# A Helical Minibinder Against a CPCC Domain

The target was a cysteine-rich CPCC domain-containing protein from Gammaproteobacteria. Its site combined strands bearing aromatic, aliphatic and acidic side chains with neighbouring loops and a helical segment.

Target sequence: MMEVDMSANCPCCEFKTFDRNSRGNYEICPVCFWEDDPSQEADPNYEGGANGVSLNQARANYKKWGAIKYELIRYVRAPSDKEKI

Starting minibinder, 80 residues: HLSRALRRAMARVERSFARFMRLADAGRITEEQFREYLRSVLIEGLSRLDDADDRDKLFRLYGRLWRKGIAHFKAIAAAQ

Backbone model:
Amino acid sequence: MMEVDMSANCPCCEFKTFDRNSRGNYEICPVCFWEDDPSQEADPNYEGGANGVSLNQARANYKKWGAIKYELIRYVRAPSDKEKI
Amino acid sequence: HLSRALRRAMARVERSFARFMRLADAGRITEEQFREYLRSVLIEGLSRLDDADDRDKLFRLYGRLWRKGIAHFKAIAAAQ
């Protein structure tokens, strides 16, 4: 039970890449490079904040390129098996 | 097993974190600047690593230091 619940989904790529206590604390997802800005979580169309693209833009970019921005593709990785659940 | 490249990258992140924390303690940088600076150091470190497992370990170190730094800024704000 606790081991299954010790993670949280990245709001961009939806893989379980965050610690349960780290959502909204500007941590960076290793799969898509989303910096988890609480303002951008609260307003998915807000283009300011830490990422320079909105959450909705980042989601579309992830589907297209595999990261929130094209230049970040080389720094990210595929999700692990644990992160897919 | 830590590769030499990973050890160097982790050391750079740790030294940069310590420097940014000293600047924060001196009132010389904001939380936003701290985030930007540490993110830039992470990117530089990742650019030096070809192995995915090494990159993951660097991300984990970054996350630990990040949480310490954010907690520090929250404590400063609460003391005011």
């Amino acid at each position: 039970m606790m081991e299954v619940d010790m993670s949280a989904n990245c709001p961009c790529c939806e893989f379980k890449t965050f610690d349960r206590n780290s959502r909204g604390n500007y941590e960076i997802c290793p799969v898509c490079f989303w910096e988890d800005d609480p303002s951008q979580e609260a307003d998915p169309n807000y283009e300011g904040g830490a990422n320079g693209v909105s959450l909705n833009q980042a989601r579309a970019n992830y589907k297209k390129w595999g990261a929130i921005k094209y230049e970040l593709i080389r720094y990210v990785r595929a999700p692990s098996d644990k992160e897919k659940i | 097993h830590l590769s030499r490249a990973l050890r160097r990258a982790m050391a750079r992140v740790e030294r940069s974190f310590a420097r940014f924390m000293r600047l924060a303690d001196a009132g010389r940088i904001t939380e936003e600047q701290f985030r930007e600076y540490l993110r830039s150091v992470l990117i530089e470190g990742l650019s030096r690593l070809d192995d995915a497992d090494d990159r993951d370990k660097l991300f984990r170190l970054y996350g630990r230091l990040w949480r310490k730094g954010i907690a520090h800024f929250k404590a400063i704000a609460a003391a005011q």

The binder's second and third helices faced target Tyr26, Glu27, Ile28, Phe33 and Glu35 in the strands, Tyr75 in the helix and Arg77 in a loop. All structures and binding effects were computed, and no binder was made or assayed. Each candidate was built from the running best, initially the starting design, and compared with it.

## The strand surface and its acidic residues

The first candidate changed binder arginine 35 to glutamate and arginine 67 to asparagine. Arg35 had rested on target Tyr26 and paired with target Glu35, while Arg67 had paired with target Glu27. Carrying both mutations, the binder formed a predicted interaction far weaker than that of the running best. No reliable pose emerged, plausibly because two salt bridges were removed and a like charge introduced.

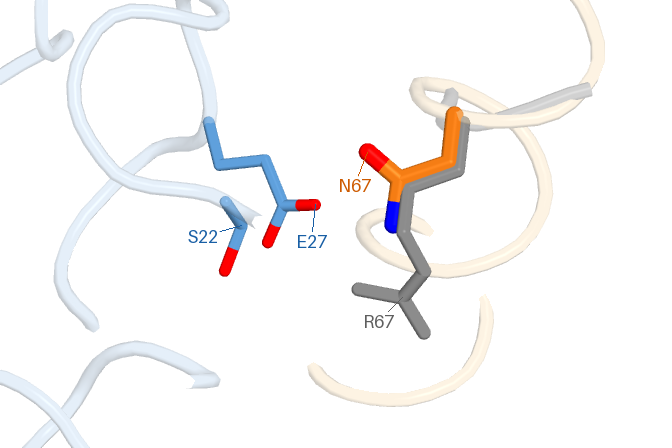
Arginine 67 to asparagine, overlaid on the earlier pose, with the old side chain gray, the new one orange, and target Ser22 and Glu27 blue. Here and below, any dashes link polar atoms that lie close in one sampled model; the discussion ignores those that don't recur across predictions.

Next came arginine 35 to alanine, phenylalanine 59 to isoleucine and isoleucine 70 to valine. Arg35 had bridged to target Glu35, Phe59 had covered target Ile28, Pro30 and Phe33, and Ile70 had grazed target Asn25. These mutations yielded a looser predicted binder. Its placement was uncertain, and either the lost charge or the lost ring might have been responsible.

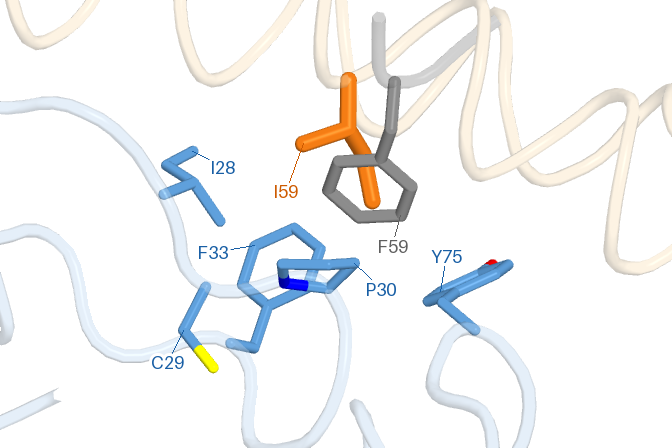
Phenylalanine 59 to isoleucine, near target Ile28, Pro30 and Phe33.

## The hydrophobic centre and its borders

Leucine 46, which lay against target Tyr75, was changed to valine. The predicted binding outlook was negative. Valine still touched Tyr75, but its shorter, β-branched side chain probably fitted less well.

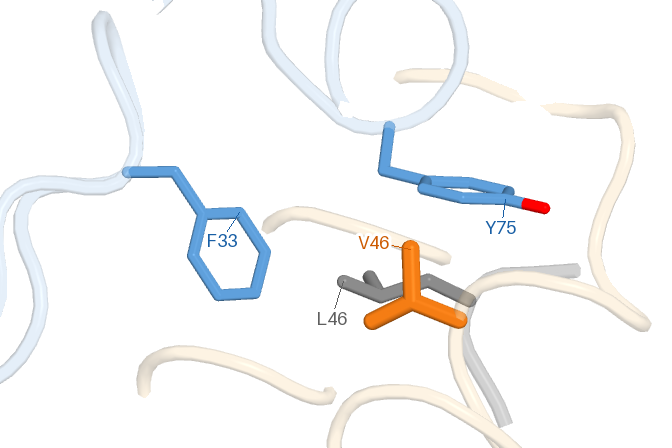
Leucine 46 to valine, beside target Phe33 and Tyr75.

Leucine 42 to aspartate was paired with phenylalanine 59 to methionine. Leu42 had brushed target Ile28, part of the patch beneath Phe59. The variant was expected to bind far less avidly than the running best. It had no dependable pose, perhaps because a carboxylate entered nonpolar surroundings as the ring departed.

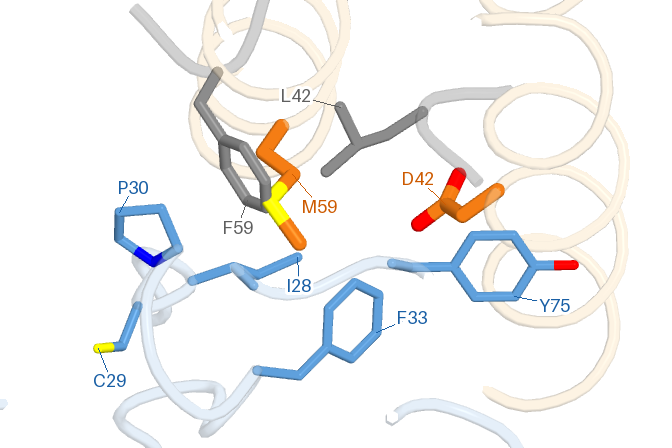
Leucine 42 to aspartate and phenylalanine 59 to methionine, near target Ile28, Pro30 and Phe33.

Another candidate combined arginine 39 to proline, glycine 63 to serine and arginine 67 to lysine. Arg39 had engaged target Ile28 and Glu35, while Gly63 had skimmed target Glu27, the partner of Arg67. With these mutations, the modelled interaction was weaker than that of the running best. The pose was unresolved; proline may have disturbed the second helix, although its effect was not isolated.

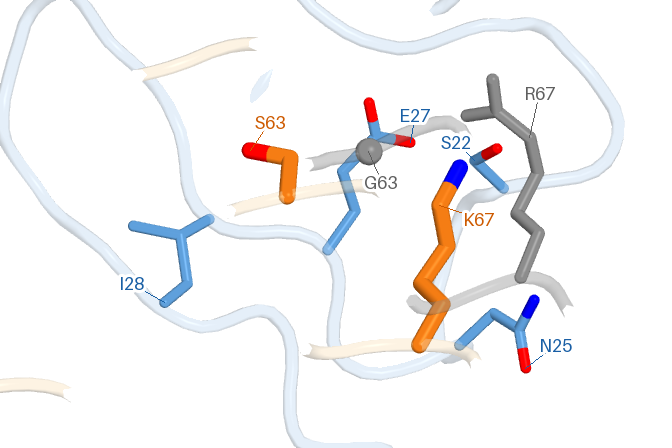
Arginine 67 to lysine and glycine 63 to serine, near target Ser22, Asn25, Glu27 and Ile28.

Leucine 46 to tryptophan altered the side chain resting on target Tyr75. This mutation yielded a far looser predicted binder. No convincing pose remained, suggesting that the indole was too large for the space.

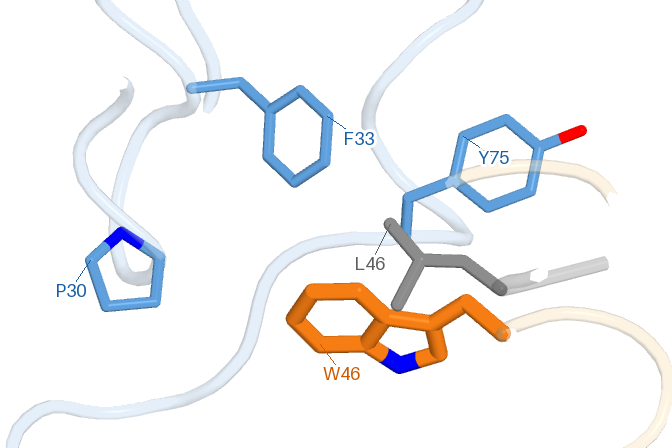
Leucine 46 to tryptophan, beside target Pro30, Phe33 and Tyr75.

## The strand edge at target Tyr26

Tryptophan 66 was changed to methionine. It had lain over target Tyr26 and Glu27 and hydrogen-bonded to the backbone of target Asn25. The predicted binding outlook was strongly positive, and this candidate became the running best. Met66 kept only the Tyr26 contact, so a slimmer, flexible chain may have fitted well enough to outweigh the lost hydrogen bond.

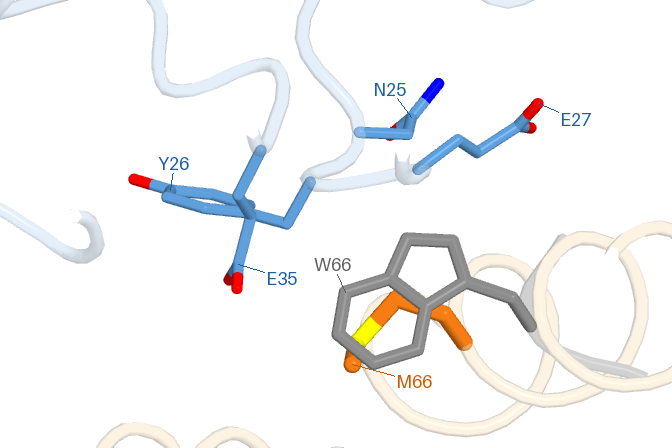
Tryptophan 66 to methionine, near target Asn25, Tyr26 and Glu27.

Methionine 66, lying on target Tyr26, was then changed to phenylalanine. This variant was expected to bind far less avidly than the running best. Phe66 touched target Tyr26 and Glu27, binder Arg67 gained a salt bridge to target Asp19, and binder Ile70 left target Asn25. As with tryptophan, a rigid ring seemed poorly accommodated despite its extra contacts.

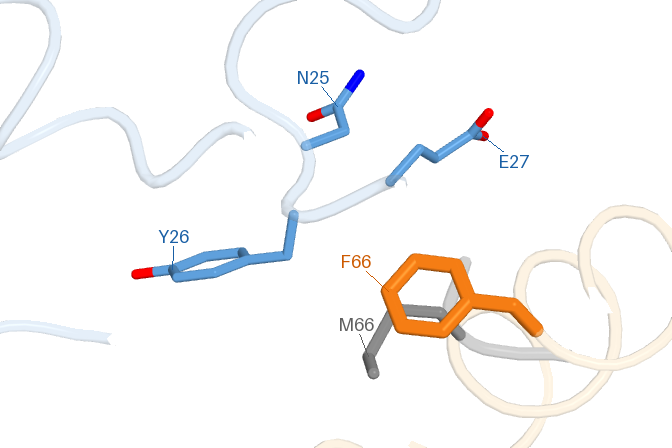
Methionine 66 to phenylalanine, near target Asn25, Tyr26 and Glu27.

## From target Glu35 to Tyr75 and Arg77

Arginine 39 to lysine accompanied alanine 52 to threonine. Arg39 had contacted target Ile28 and Glu35, whereas Ala52 had no consistent partner. Carrying both, the binder formed a stronger predicted interaction and became the running best. Lys39 kept those contacts, reached target Phe33 and hydrogen-bonded to the backbone of target Ala50, while Thr52 met target Arg77. Either mutation could have supplied the gain.

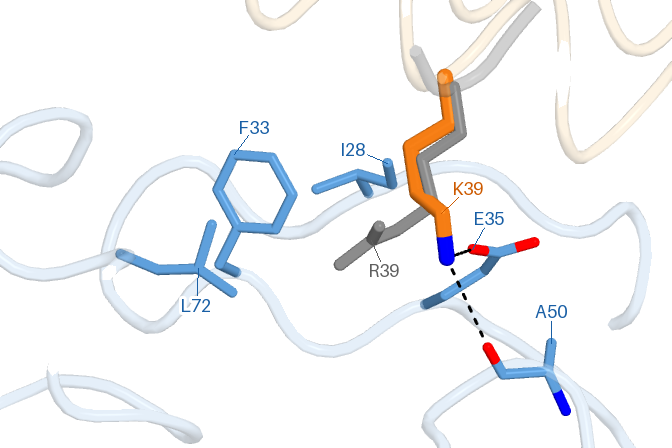
Arginine 39 to lysine, among target Ile28, Phe33, Glu35 and Ala50.

Leucine 46, still against target Tyr75, was changed to methionine. The mutation yielded a looser binder in the prediction. Met46 retained that contact, but binder Ile70 lost target Tyr26. Together with valine and tryptophan, this suggested that leucine's shape mattered beyond its hydrophobicity.

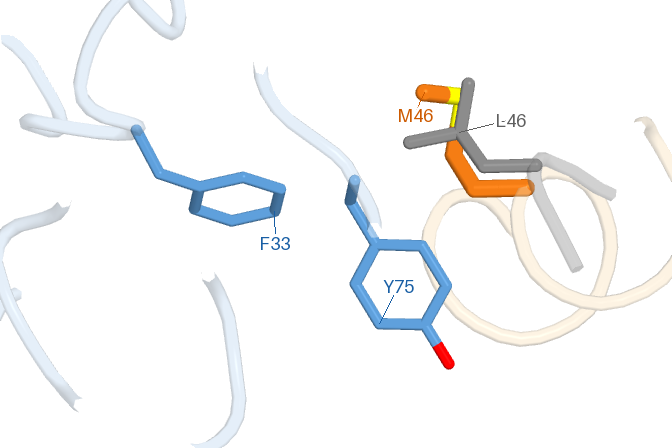
Leucine 46 to methionine, beside target Phe33 and Tyr75.

## Both helices along the strands

Glutamate 31 to phenylalanine, methionine 66 to isoleucine and isoleucine 70 to valine came together. Glu31 had made no lasting contact, Met66 had touched target Tyr26, and Ile70 had touched target Asn25 and Tyr26. The predicted binding outlook was positive, and all three were carried forward. Phe31 met target Tyr26, Ile66 lay on target Tyr26 and Glu27, and Val70 kept target Asn25. Binder Arg35 also reached target Ala50 and regained its bridge to target Glu35, which had lapsed. Repacking around Tyr26 probably helped, though no single mutation could be credited.

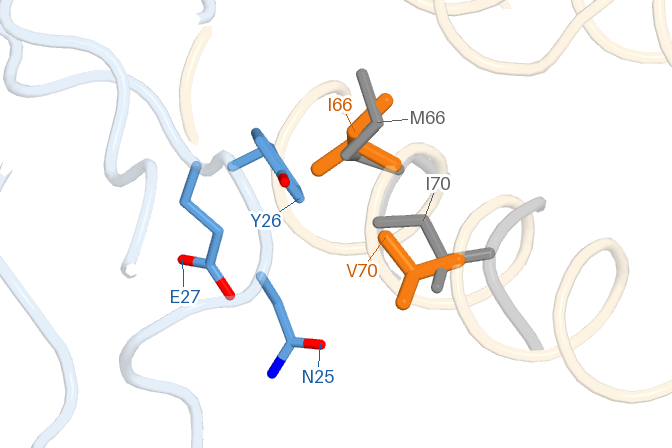
Methionine 66 to isoleucine and isoleucine 70 to valine, near target Asn25, Tyr26 and Glu27.

Phenylalanine 31, adjoining target Tyr26, was changed to methionine. The variant was expected to bind about as well as the running best, which was retained. Met31 had no stable partner, and binder Arg35 and Val70 lost target Ala50 and Asn25, respectively. These contacts therefore appeared dispensable.

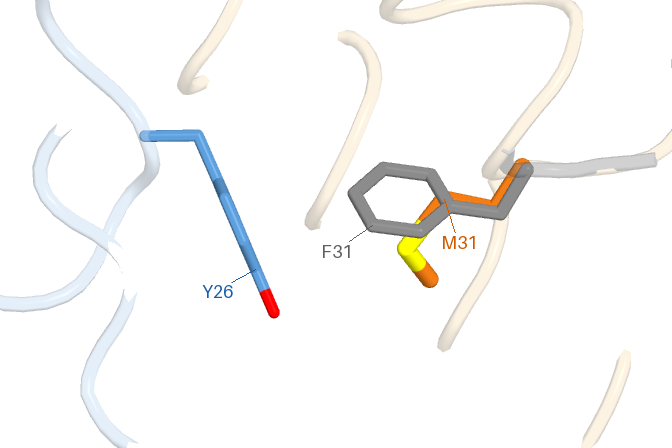
Phenylalanine 31 to methionine, beside target Tyr26.

Lysine 39, which contacted target Ile28, Phe33, Glu35 and Ala50, was returned to arginine. With this mutation, the computed interaction roughly matched that of the running best, and lysine stayed. Arg39 kept only the salt bridge to target Glu35, suggesting that charge mattered more than lysine's additional contacts.

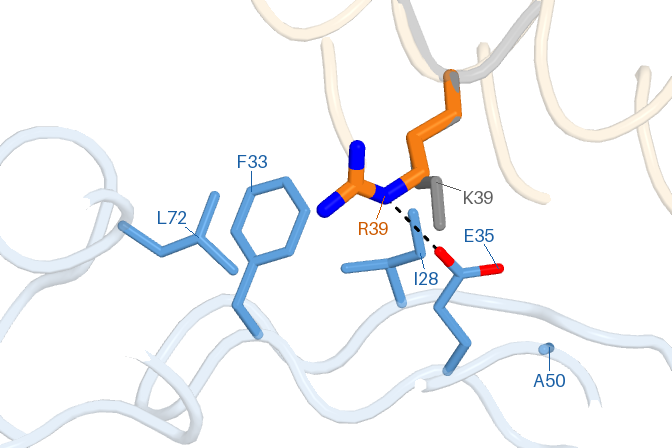
Lysine 39 to arginine, among target Ile28, Phe33, Glu35 and Ala50.

Valine 70, resting on target Asn25, was changed to threonine. This yielded a binder predicted to be about equivalent to the running best, and it was not adopted. Thr70 only grazed target Asn25 and Tyr26, and binder Arg35 lost target Ala50. This apparently peripheral position seemed to tolerate a hydroxyl.

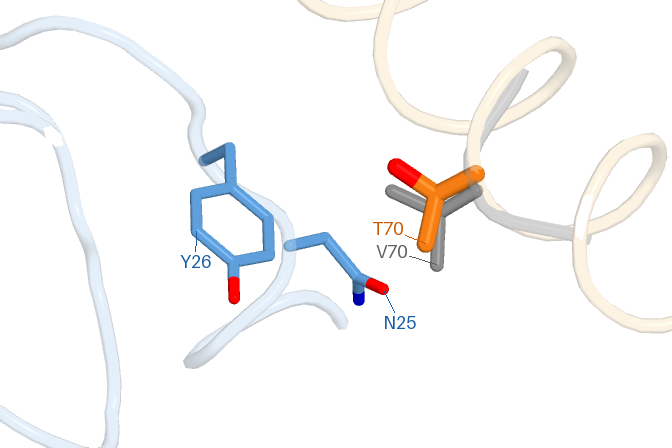
Valine 70 to threonine, beside target Asn25 and Tyr26.

## Salt bridges and neighbouring aromatics

Arginine 35 to proline was combined with lysine 39 to threonine. Both original residues had bridged to target Glu35 and contacted target Ala50, besides lying on the strands. The predicted binding outlook was strongly negative. No trustworthy pose was obtained, which could reflect the loss of both charges, helix distortion by proline, or the two together.

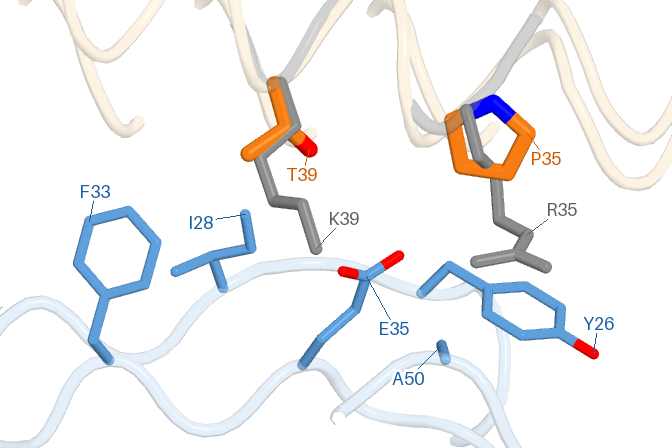
Arginine 35 to proline and lysine 39 to threonine, overlaid on the earlier pose near target Tyr26, Ile28, Phe33, Glu35 and Ala50.

Aspartate 56, which lay against target Arg77 in a salt bridge, was changed to asparagine. The variant was expected to bind about as well as the running best and did not replace it. Asn56 hydrogen-bonded to Arg77, so a neutral polar partner apparently sufficed.

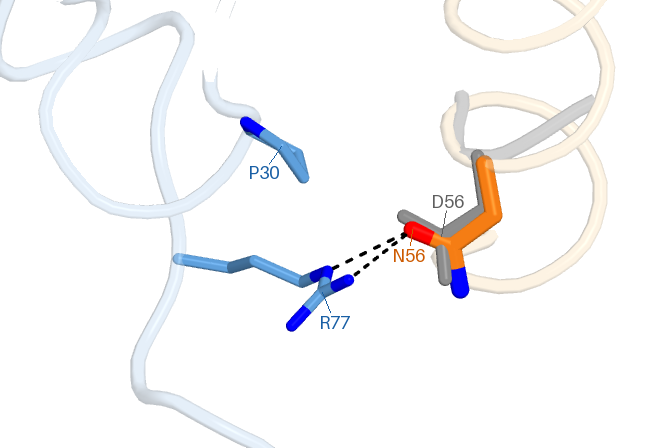
Aspartate 56 to asparagine, near target Pro30 and Arg77.

Isoleucine 43, seated against target Phe33 and Tyr75, was changed to methionine. Carrying this mutation, the binder formed a predicted interaction comparable to that of the running best, and isoleucine remained. Met43 touched both rings, although binder Lys39 lost its hydrogen bond to target Ala50. Either nonpolar chain seemed adequate.

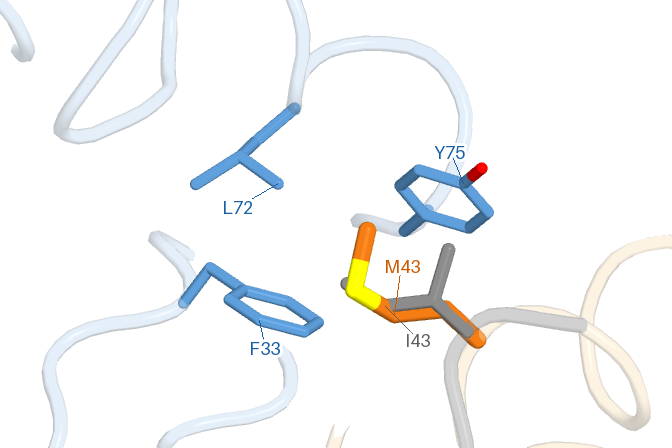
Isoleucine 43 to methionine, among target Phe33, Leu72 and Tyr75.

## The interface as a whole

The best candidate overall carried Phe31, Lys39, Thr52, Ile66 and Val70 in place of the starting residues. It was predicted to bind far better than the starting design, with a confidently modelled interface.

Final sequence: HLSRALRRAMARVERSFARFMRLADAGRITFEQFREYLKSVLIEGLSRLDDTDDRDKLFRLYGRLIRKGVAHFKAIAAAQ

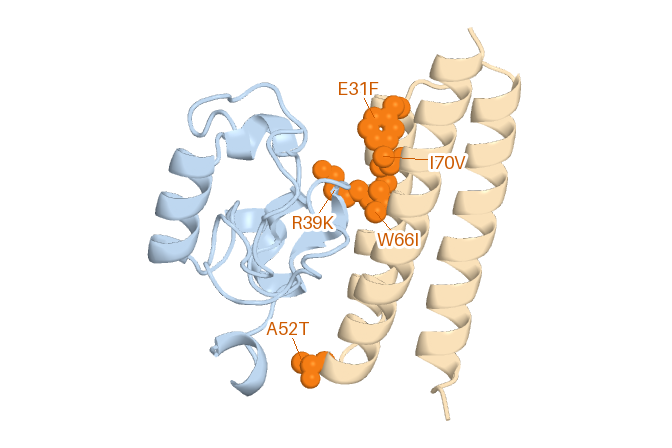
The final complex, with the target pale blue, the binder pale orange, and side chains differing from the start as orange spheres.

The predictions favored a nonpolar centre, with binder Phe59 and Tyr62 on the patch around target Ile28, isoleucine or methionine at 43 against target Phe33 and Tyr75, and specifically leucine at 46. Around it they favored positive side chains at binder positions 35 and 39 for target Glu35, and at 67 for target Glu27, although the evidence for these charges and for Phe59 came from combined mutations. Binder position 66 fared best with a nonaromatic hydrophobic chain, while 31, 56 and 70 tolerated some variation.

The predictions disfavored aromatic rings at binder position 66 and smaller, bulkier or more flexible replacements at 46. With less certainty about individual causes, they also disfavored proline in the second helix and acidic residues at 35 or 42.